Biochemist: The target is a carbonic anhydrase from Jeotgalibacillus: MRMMDRIDTKKAMVITDFDQELASSFKEITNRDAEELLVFNSYGALISQPYGCLMRNVILALYYEGVQDIYILAENAQQHDQDDLLEKMKEAGITEHTLKTLNYLDAVQHNVLNWLAGPSDVHEAMRKNKELITKHPLIPKTVTVRTFIVDRETGGYEEVY

The starting design is a 94-residue minibinder: GQVIKFEKDDDGRIKAVELGRVVAEFDPDDAIPVTLIPNKPQKGDVSVRRKGSDKAKKAAITMTYDKAKDTVTVFQKFDKGFQRPLTVPKANVQ

Backbone model:
């Protein structure tokens, strides 16, 4: 019987960037204390694909931790710069040949840089995240997903629908 | 819990509101609210900045004391649809 009571605790999941300032918005947006949140970090708060490691953990948490509510919080600033990323990879010795070879892979959707950086528009990224969850065949339709863009300088936020 | 702190001038007017890591400062040339009146929204224009930052953003602020719920709401509205509604128990207002 205590298992039913644990399900009623209303634990929630937060998928968010690594920026520590975003954590200061969790209570305001989710109306939950830290003990009620399961936090997953991903660059740009991006899920990227429906059958990757992050999605696997999201699905397991829904079933094993009794999560019904998913909040995705992205920063309203700085997108990953593909040119800067490419320069860093070349400085580390990654060749143009390697990048061209990887672009043959379905796993990176035939564009490794786009796959790494994600959408340049954070609103588009949040809508894609929501779609990946809401259309996932292993995720119950009763699970709610809310996505937000947060301004780290003011704590102001905007919900994306 | 979360705390709202009002910073008052020598005449008891609210010149700034501390909202966690940010401060919302009223323009000294504007009409500055004196106090919260139960169930009557107090409005103003503020400059919002993170503590320790020299950068600020403009916001419209509405402050409401809901007497029935004994809560205070500070609602900030920024450009481009950004907003920050914060509601705390009256006991958490300083």
């Amino acid at each position: 019987m205590r298992m039913m009571d644990r399900i009623d605790t209303k634990k929630a999941m937060v998928i968010t960037d690594f920026d520590q300032e975003l954590a200061s918005s969790f209570k305001e947006i989710t109306n939950r204390d830290a003990e009620e949140l399961l936090v997953f970090n991903s660059y740009g708060a991006l899920i990227s694909q429906p059958y990757g490691c992050l999605m696997r953990n999201v699905i397991l948490a829904l079933y094993y931790e009794g999560v019904q509510d998913i909040y995705i919080l992205a920063e309203n600033a700085q997108q990953h710069d593909q040119d800067d990323l490419l320069e860093k990879m070349k400085e580390a010795g990654i060749t143009e040949h390697t990048l061209k070879t990887l672009n043959y892979l379905d796993a990176v959707q035939h564009n490794v840089l786009n796959w790494l950086a994600g959408p340049s528009d954070v609103h588009e990224a949040m809508r894609k995240n929501k779609e990946l969850i809401t259309k996932h065949p292993l995720i119950p339709k009763t699970v709610t997903v809310r996505t937000f863009i947060v301004d780290r300088e003011t704590g102001g936020y905007e919900e994306v629908y | 819990g979360q705390v709202i702190k009002f910073e008052k001038d020598d005449d008891g007017r609210i010149k700034a509101v501390e909202l966690g890591r940010v401060v919302a400062e009223f323009d000294p040339d504007d009409a500055i609210p004196v106090t919260l009146i139960p169930n009557k929204p107090q409005k103003g224009d503020v400059s919002v900045r993170r503590k320790g930052s020299d950068k600020a953003k403009k916001a419209a602020i509405t402050m409401t004391y809901d007497k029935a719920k004994d809560t205070v709401t500070v609602f900030q509205k920024f450009d481009k649809g950004f907003q920050r509604p914060l509601t705390v128990p009256k006991a958490n207002v300083q």

How does it sit?

Structural biologist: Every structure and outcome here is computed, none measured. The binder's strands gather around the target's Asp151 to Glu158 segment, and its Gln83 pairs backbone to backbone with target Tyr157. Binder arginines also reach Glu21 and Glu28 on a target helix.

Biochemist: Take R21E, V48I, R84Q and P85Y together. Binder Arg21 and Arg84 form salt bridges with target Glu21 and Glu28, Val48 touches target Thr154, and Pro85 touches target Tyr157.

Structural biologist: Predicted affinity falls sharply, leaving no reliable pose. Removing positive charge beside an acidic surface may contribute, but the substitutions cannot be separated here.

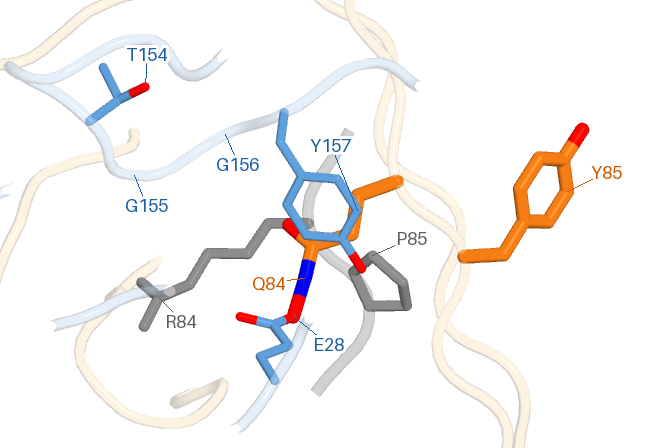
R84Q and P85Y near target Glu28 and Tyr157, with old side chains gray, new ones orange and target residues blue. Here and below, any dashes link polar atoms that lie close in one sampled model; the text goes by what most predictions agree on, which may be fewer bonds.

Biochemist: What about R21K, V48H, K57P and F82M? Besides the Arg21 and Val48 contacts, binder Lys57 pairs with target Asp151, and Phe82 lies against target Asn76, Ile149, Asp151, Tyr157 and Glu158.

Structural biologist: The calculation strongly disfavors this mutant and cannot place it. Proline lacks a backbone NH and could disrupt its strand, among other possible causes.

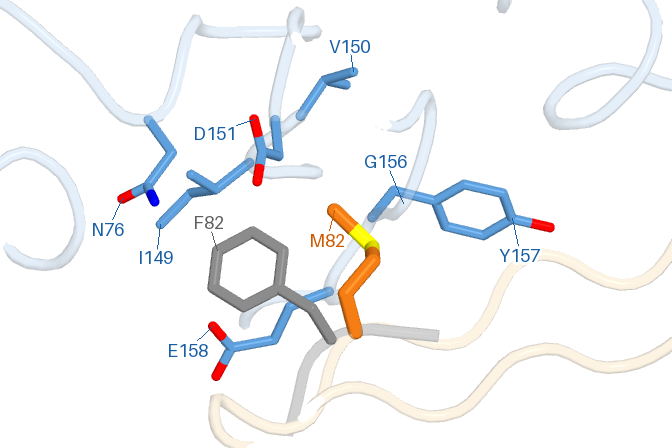
F82M overlaid on the incumbent's pose, near target Ile149 and Tyr157.

Biochemist: And R21Q, V48I, K57E and Q83N, which alter two salt bridges, a Thr154 contact and the residue paired with target Tyr157?

Structural biologist: Predicted affinity drops steeply, with no dependable complex. Binder Glu57 might repel target Asp151, though it is not isolated.

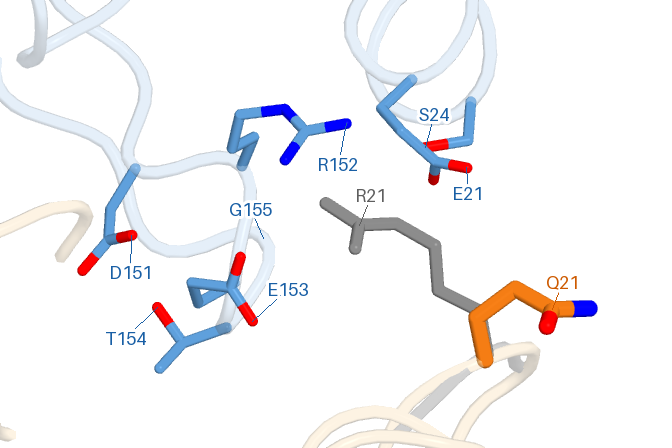
R21Q overlaid on the incumbent's pose, near target Glu21 and Thr154.

Biochemist: Suppose the only substitution is F82V, at the ring touching target Ile149 and Tyr157.

Structural biologist: It is heavily disfavored by the calculation, and the pose becomes uncertain. Valine is probably too short to cover that patch.

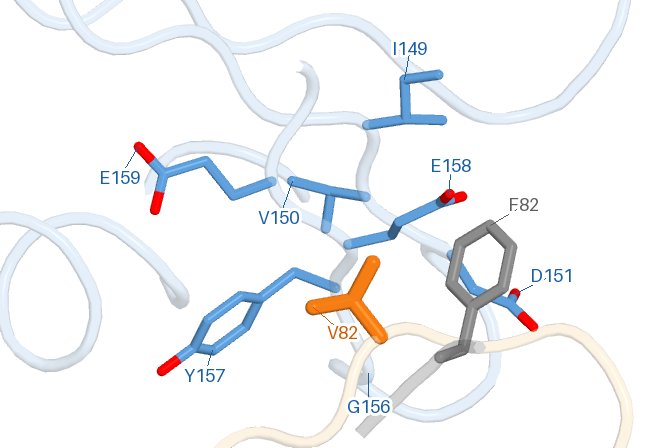
F82V overlaid on the incumbent's pose, beside target Ile149 and Tyr157.

Biochemist: How about Q2E, V22A, F82E and L86K? Binder Gln2 grazes target Lys27 and Glu28, Val22 meets target Thr154, Phe82 covers its patch, and Leu86 rests on target Glu28.

Structural biologist: Predicted affinity falls a long way, without a credible pose. One suspect is binder Glu82, which would bring an acid near target Asp151 and Glu158.

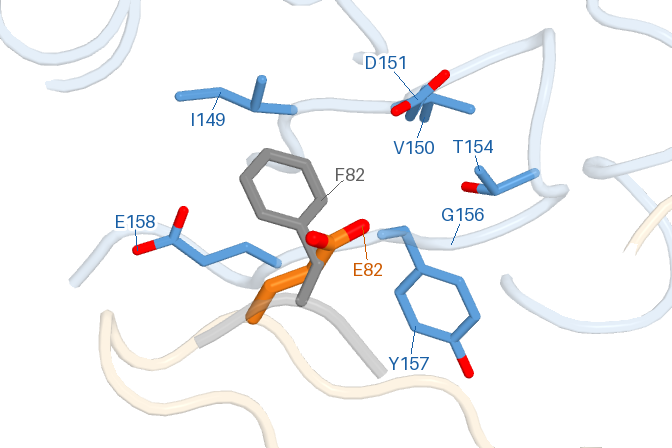
F82E with target Ile149, Asp151 and Glu158.

Biochemist: Consider R21D, A24D, R50A and F82K. Alongside Arg21 and Phe82, binder Ala24 has no steady contact, while Arg50 pairs with target Glu153 near the like-charged target Arg152.

Structural biologist: The calculation strongly disfavors the set and finds no settled arrangement. Losing the ring and adding acids could both matter.

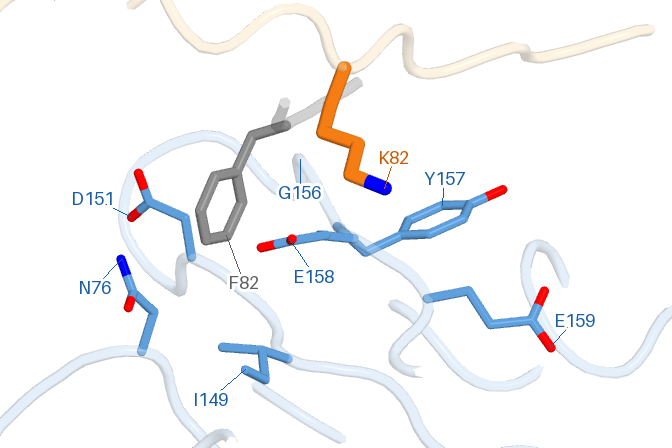
F82K overlaid on the incumbent's pose, near target Asp151 and Glu158.

Biochemist: What does R84N do alone? Binder Arg84 touches target Gly155 as well as pairing with Glu28.

Structural biologist: There is a large fall in predicted affinity and no trustworthy pose. Asparagine presumably lacks the reach and charge to engage target Glu28.

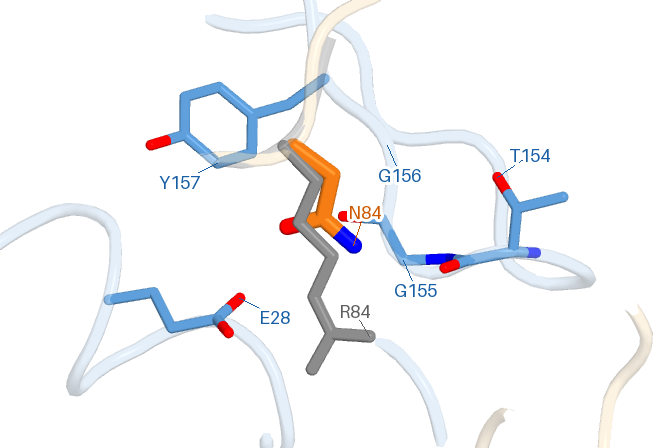
R84N overlaid on the incumbent's pose, near target Glu28 and Gly155.

Biochemist: And V48I by itself, where the binder's valine sits against target Thr154?

Structural biologist: It is strongly disfavored by the calculation, with placement unresolved. One extra carbon may crowd a close fit. That could also suffice to explain the earlier mutants containing it.

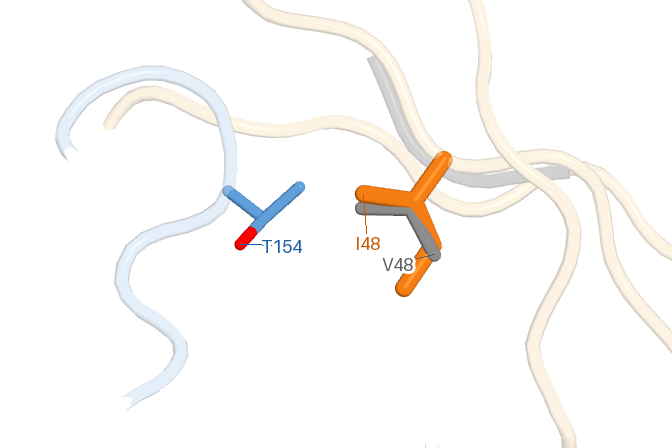
V48I overlaid on the incumbent's pose, beside target Thr154.

Biochemist: Now Q2E, R50H, F78V and R84Y. These alter the glancing Gln2, both arginines paired with target Glu153 and Glu28, and binder Phe78, which covers target Thr154 and Gly156.

Structural biologist: Predicted affinity plunges, and no convincing pose emerges. Lost charge and lost packing are both plausible causes.

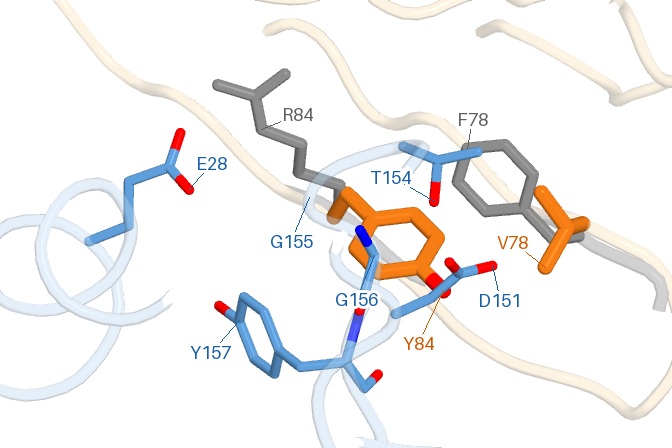
R84Y and F78V overlaid on the incumbent's pose, near target Glu28, Thr154 and Gly156.

Biochemist: F82H puts a different ring where phenylalanine meets target Ile149 and Tyr157. How does it fare?

Structural biologist: The calculation disfavors it by a wide margin, leaving the pose undetermined. Histidine is smaller and more polar, so the patch seems to need a large nonpolar ring.

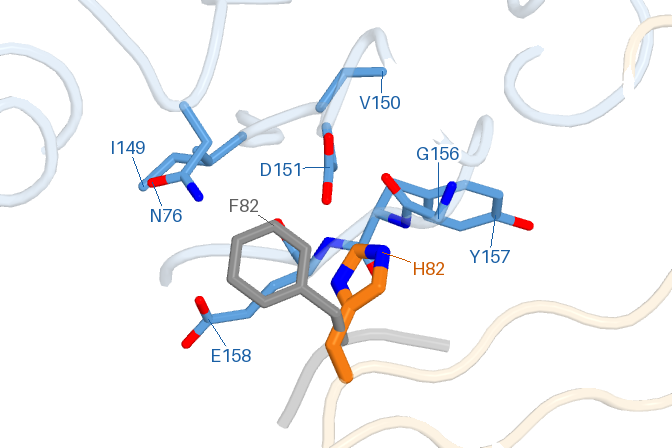
F82H overlaid on the incumbent's pose, beside target Ile149 and Tyr157.

Biochemist: What of Q2Y, where the binder's glutamine only brushes target Lys27 and Glu28?

Structural biologist: Predicted affinity falls steeply, with no reliable placement. Such faint contacts do not explain the result.

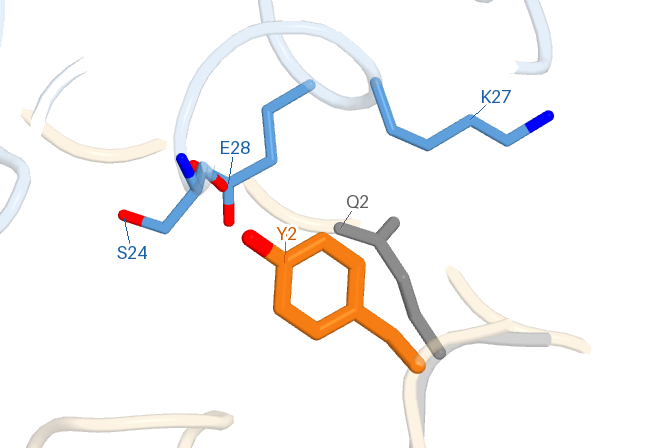
Q2Y overlaid on the incumbent's pose, near target Lys27 and Glu28.

Biochemist: Then K57L? The binder's lysine touches target Thr154 while pairing with Asp151.

Structural biologist: The mutant is heavily disfavored by the calculation, and its pose is doubtful. Leucine offers packing but no charge, suggesting that the salt bridge matters.

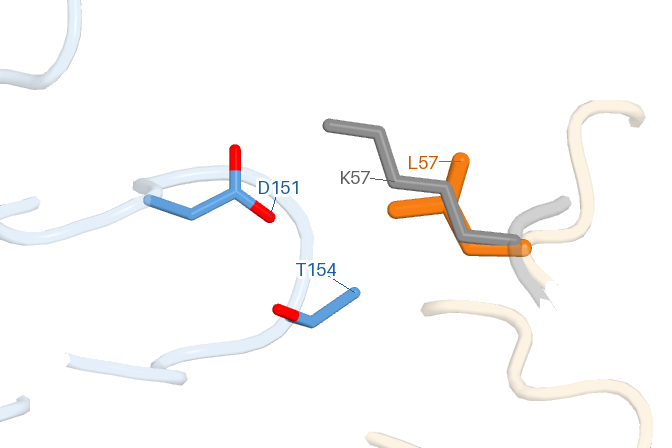
K57L with target Asp151 and Thr154.

Biochemist: And F78T, at the binder ring over target Thr154 and Gly156?

Structural biologist: A large drop in predicted affinity follows, without a clear pose. Glycine leaves backbone exposed, which a flat ring probably covers better than a short side chain.

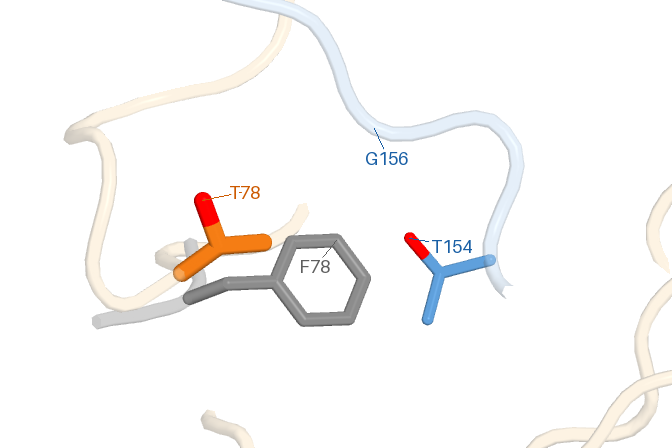
F78T overlaid on the incumbent's pose, beside target Thr154 and Gly156.

Biochemist: Take Q2E, E18D, D29T and F82E. Binder Glu18 and Asp29 make no lasting target contact, Gln2 hardly any, and Phe82 spans its patch.

Structural biologist: The calculation strongly disfavors them and settles on no pose. Losing Phe82 could be enough, judging from the single substitutions there.

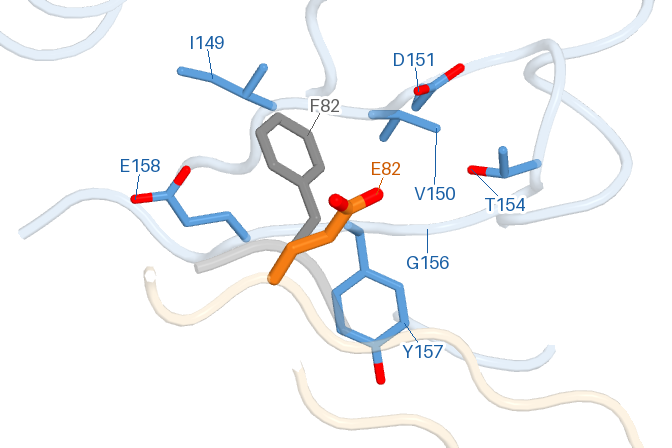
F82E among target Asp151, Tyr157 and Glu158.

Biochemist: What about R21F, replacing the binder loop arginine that pairs with target Glu21?

Structural biologist: Predicted affinity rises, and this mutant becomes the incumbent. Binder Phe21 packs against target Ser24, Thr154 and Gly155. Binder Arg50 gives up its salt bridge with target Glu153, escapes the like charge of Arg152, and hydrogen bonds to the target's Glu21 backbone. The ring's packing and that rearrangement probably outweigh the lost charge.

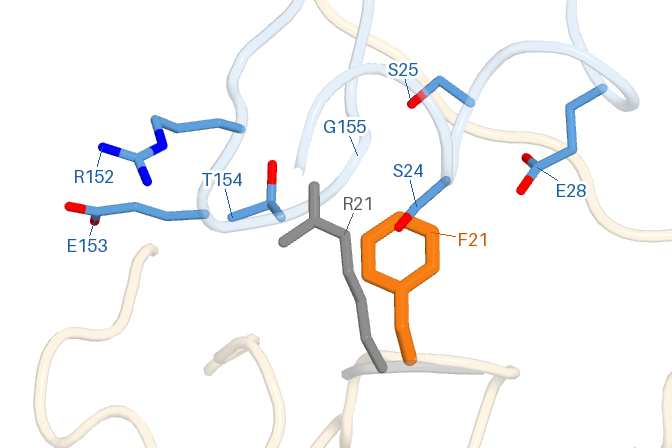
R21F with target Ser24, Thr154 and Gly155.

Biochemist: On that background, consider R50K, K80P, Q83M and R84F. Binder Arg50 now forms a salt bridge with target Glu21 and bonds to the Glu21, Arg152 and Glu153 backbones. Lys80 skims target Glu158, while Gln83 and Arg84 hold target Tyr157 and Glu28.

Structural biologist: Predicted affinity falls far below the incumbent's, with no dependable pose. Losing Arg84 is a likely contributor, and lysine may not reproduce Arg50's hydrogen bonds.

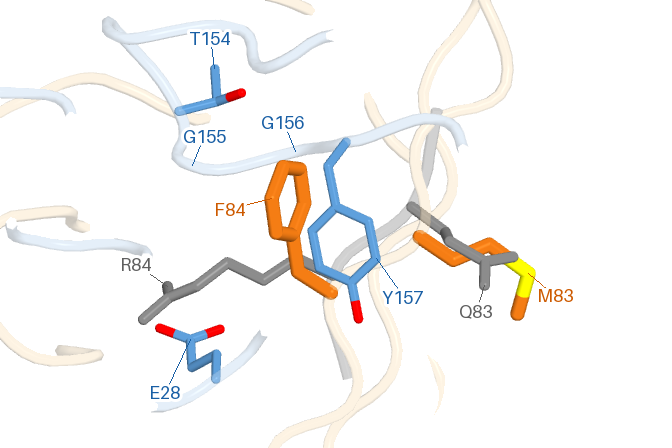
R84F and Q83M overlaid on the incumbent's pose, near target Glu28 and Tyr157.

Biochemist: And G81A, at a binder loop glycine in marginal contact with target Tyr157 and Glu158?

Structural biologist: Predicted affinity is essentially unchanged, so the incumbent stays. Alanine packs against target Glu158, but that small contact apparently adds little.

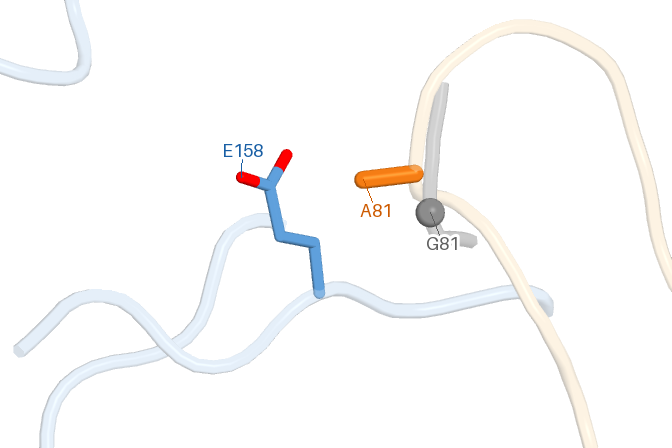
G81A beside target Glu158.

Biochemist: What happens with V22T, S53K, I61L and P85E? Binder Val22 touches target Thr154, Ser53 and Ile61 have no steady contacts, and Pro85 now just grazes target Glu28 and Tyr157.

Structural biologist: The calculation favors this mutant, and it becomes the incumbent. Binder Lys53 forms a salt bridge with target Glu21, Thr22 keeps the Thr154 contact, Leu61 stays away and Glu85 remains marginal. Binder Arg84 adds packing on target Tyr157 and a hydrogen bond to the Thr154 backbone. These new contacts may explain the gain, but no substitution can be credited alone.

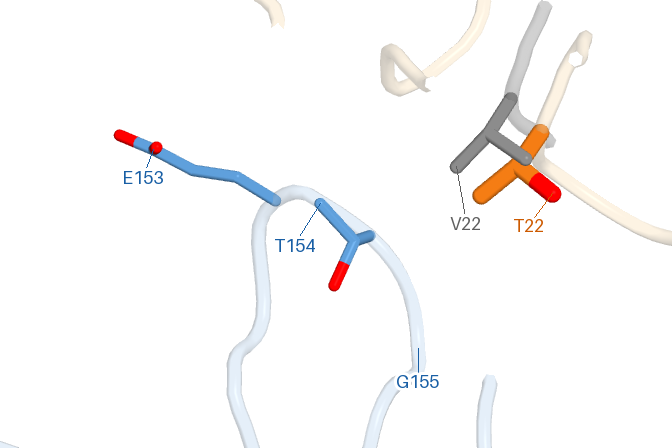
V22T beside target Glu153, Thr154 and Gly155.

Biochemist: Which design comes out best overall?

Structural biologist: That one, carrying R21F, V22T, S53K, I61L and P85E. Its predicted affinity is far above the start's, and its modelled interface is confident. Its sequence is: GQVIKFEKDDDGRIKAVELGFTVAEFDPDDAIPVTLIPNKPQKGDVSVRRKGKDKAKKAALTMTYDKAKDTVTVFQKFDKGFQRELTVPKANVQ

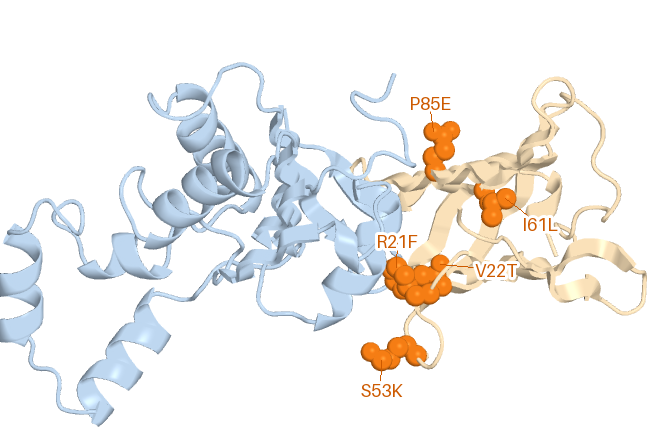
The final complex, with the target pale blue, the binder pale orange and side chains differing from the start as orange spheres.

Biochemist: So what does this target want from a binder?

Structural biologist: The predictions favor close packing around the target's Thr154 to Tyr157 stretch. That means phenylalanine at binder positions 21, 78 and 82, valine at 48, a compact residue such as threonine at 22, and backbone pairing from 83. Around that core they favor long, positive side chains: binder Lys57 for target Asp151, Arg84 for target Glu28, and Arg50, probably with Lys53, for target Glu21.

They argue against shrinking the rings at 78 or 82, enlarging 48, neutralizing 57 or 84, and placing tyrosine at 2. Still, a salt bridge can be worth trading when a ring packs in its place, as the modelled gain at binder position 21 suggests.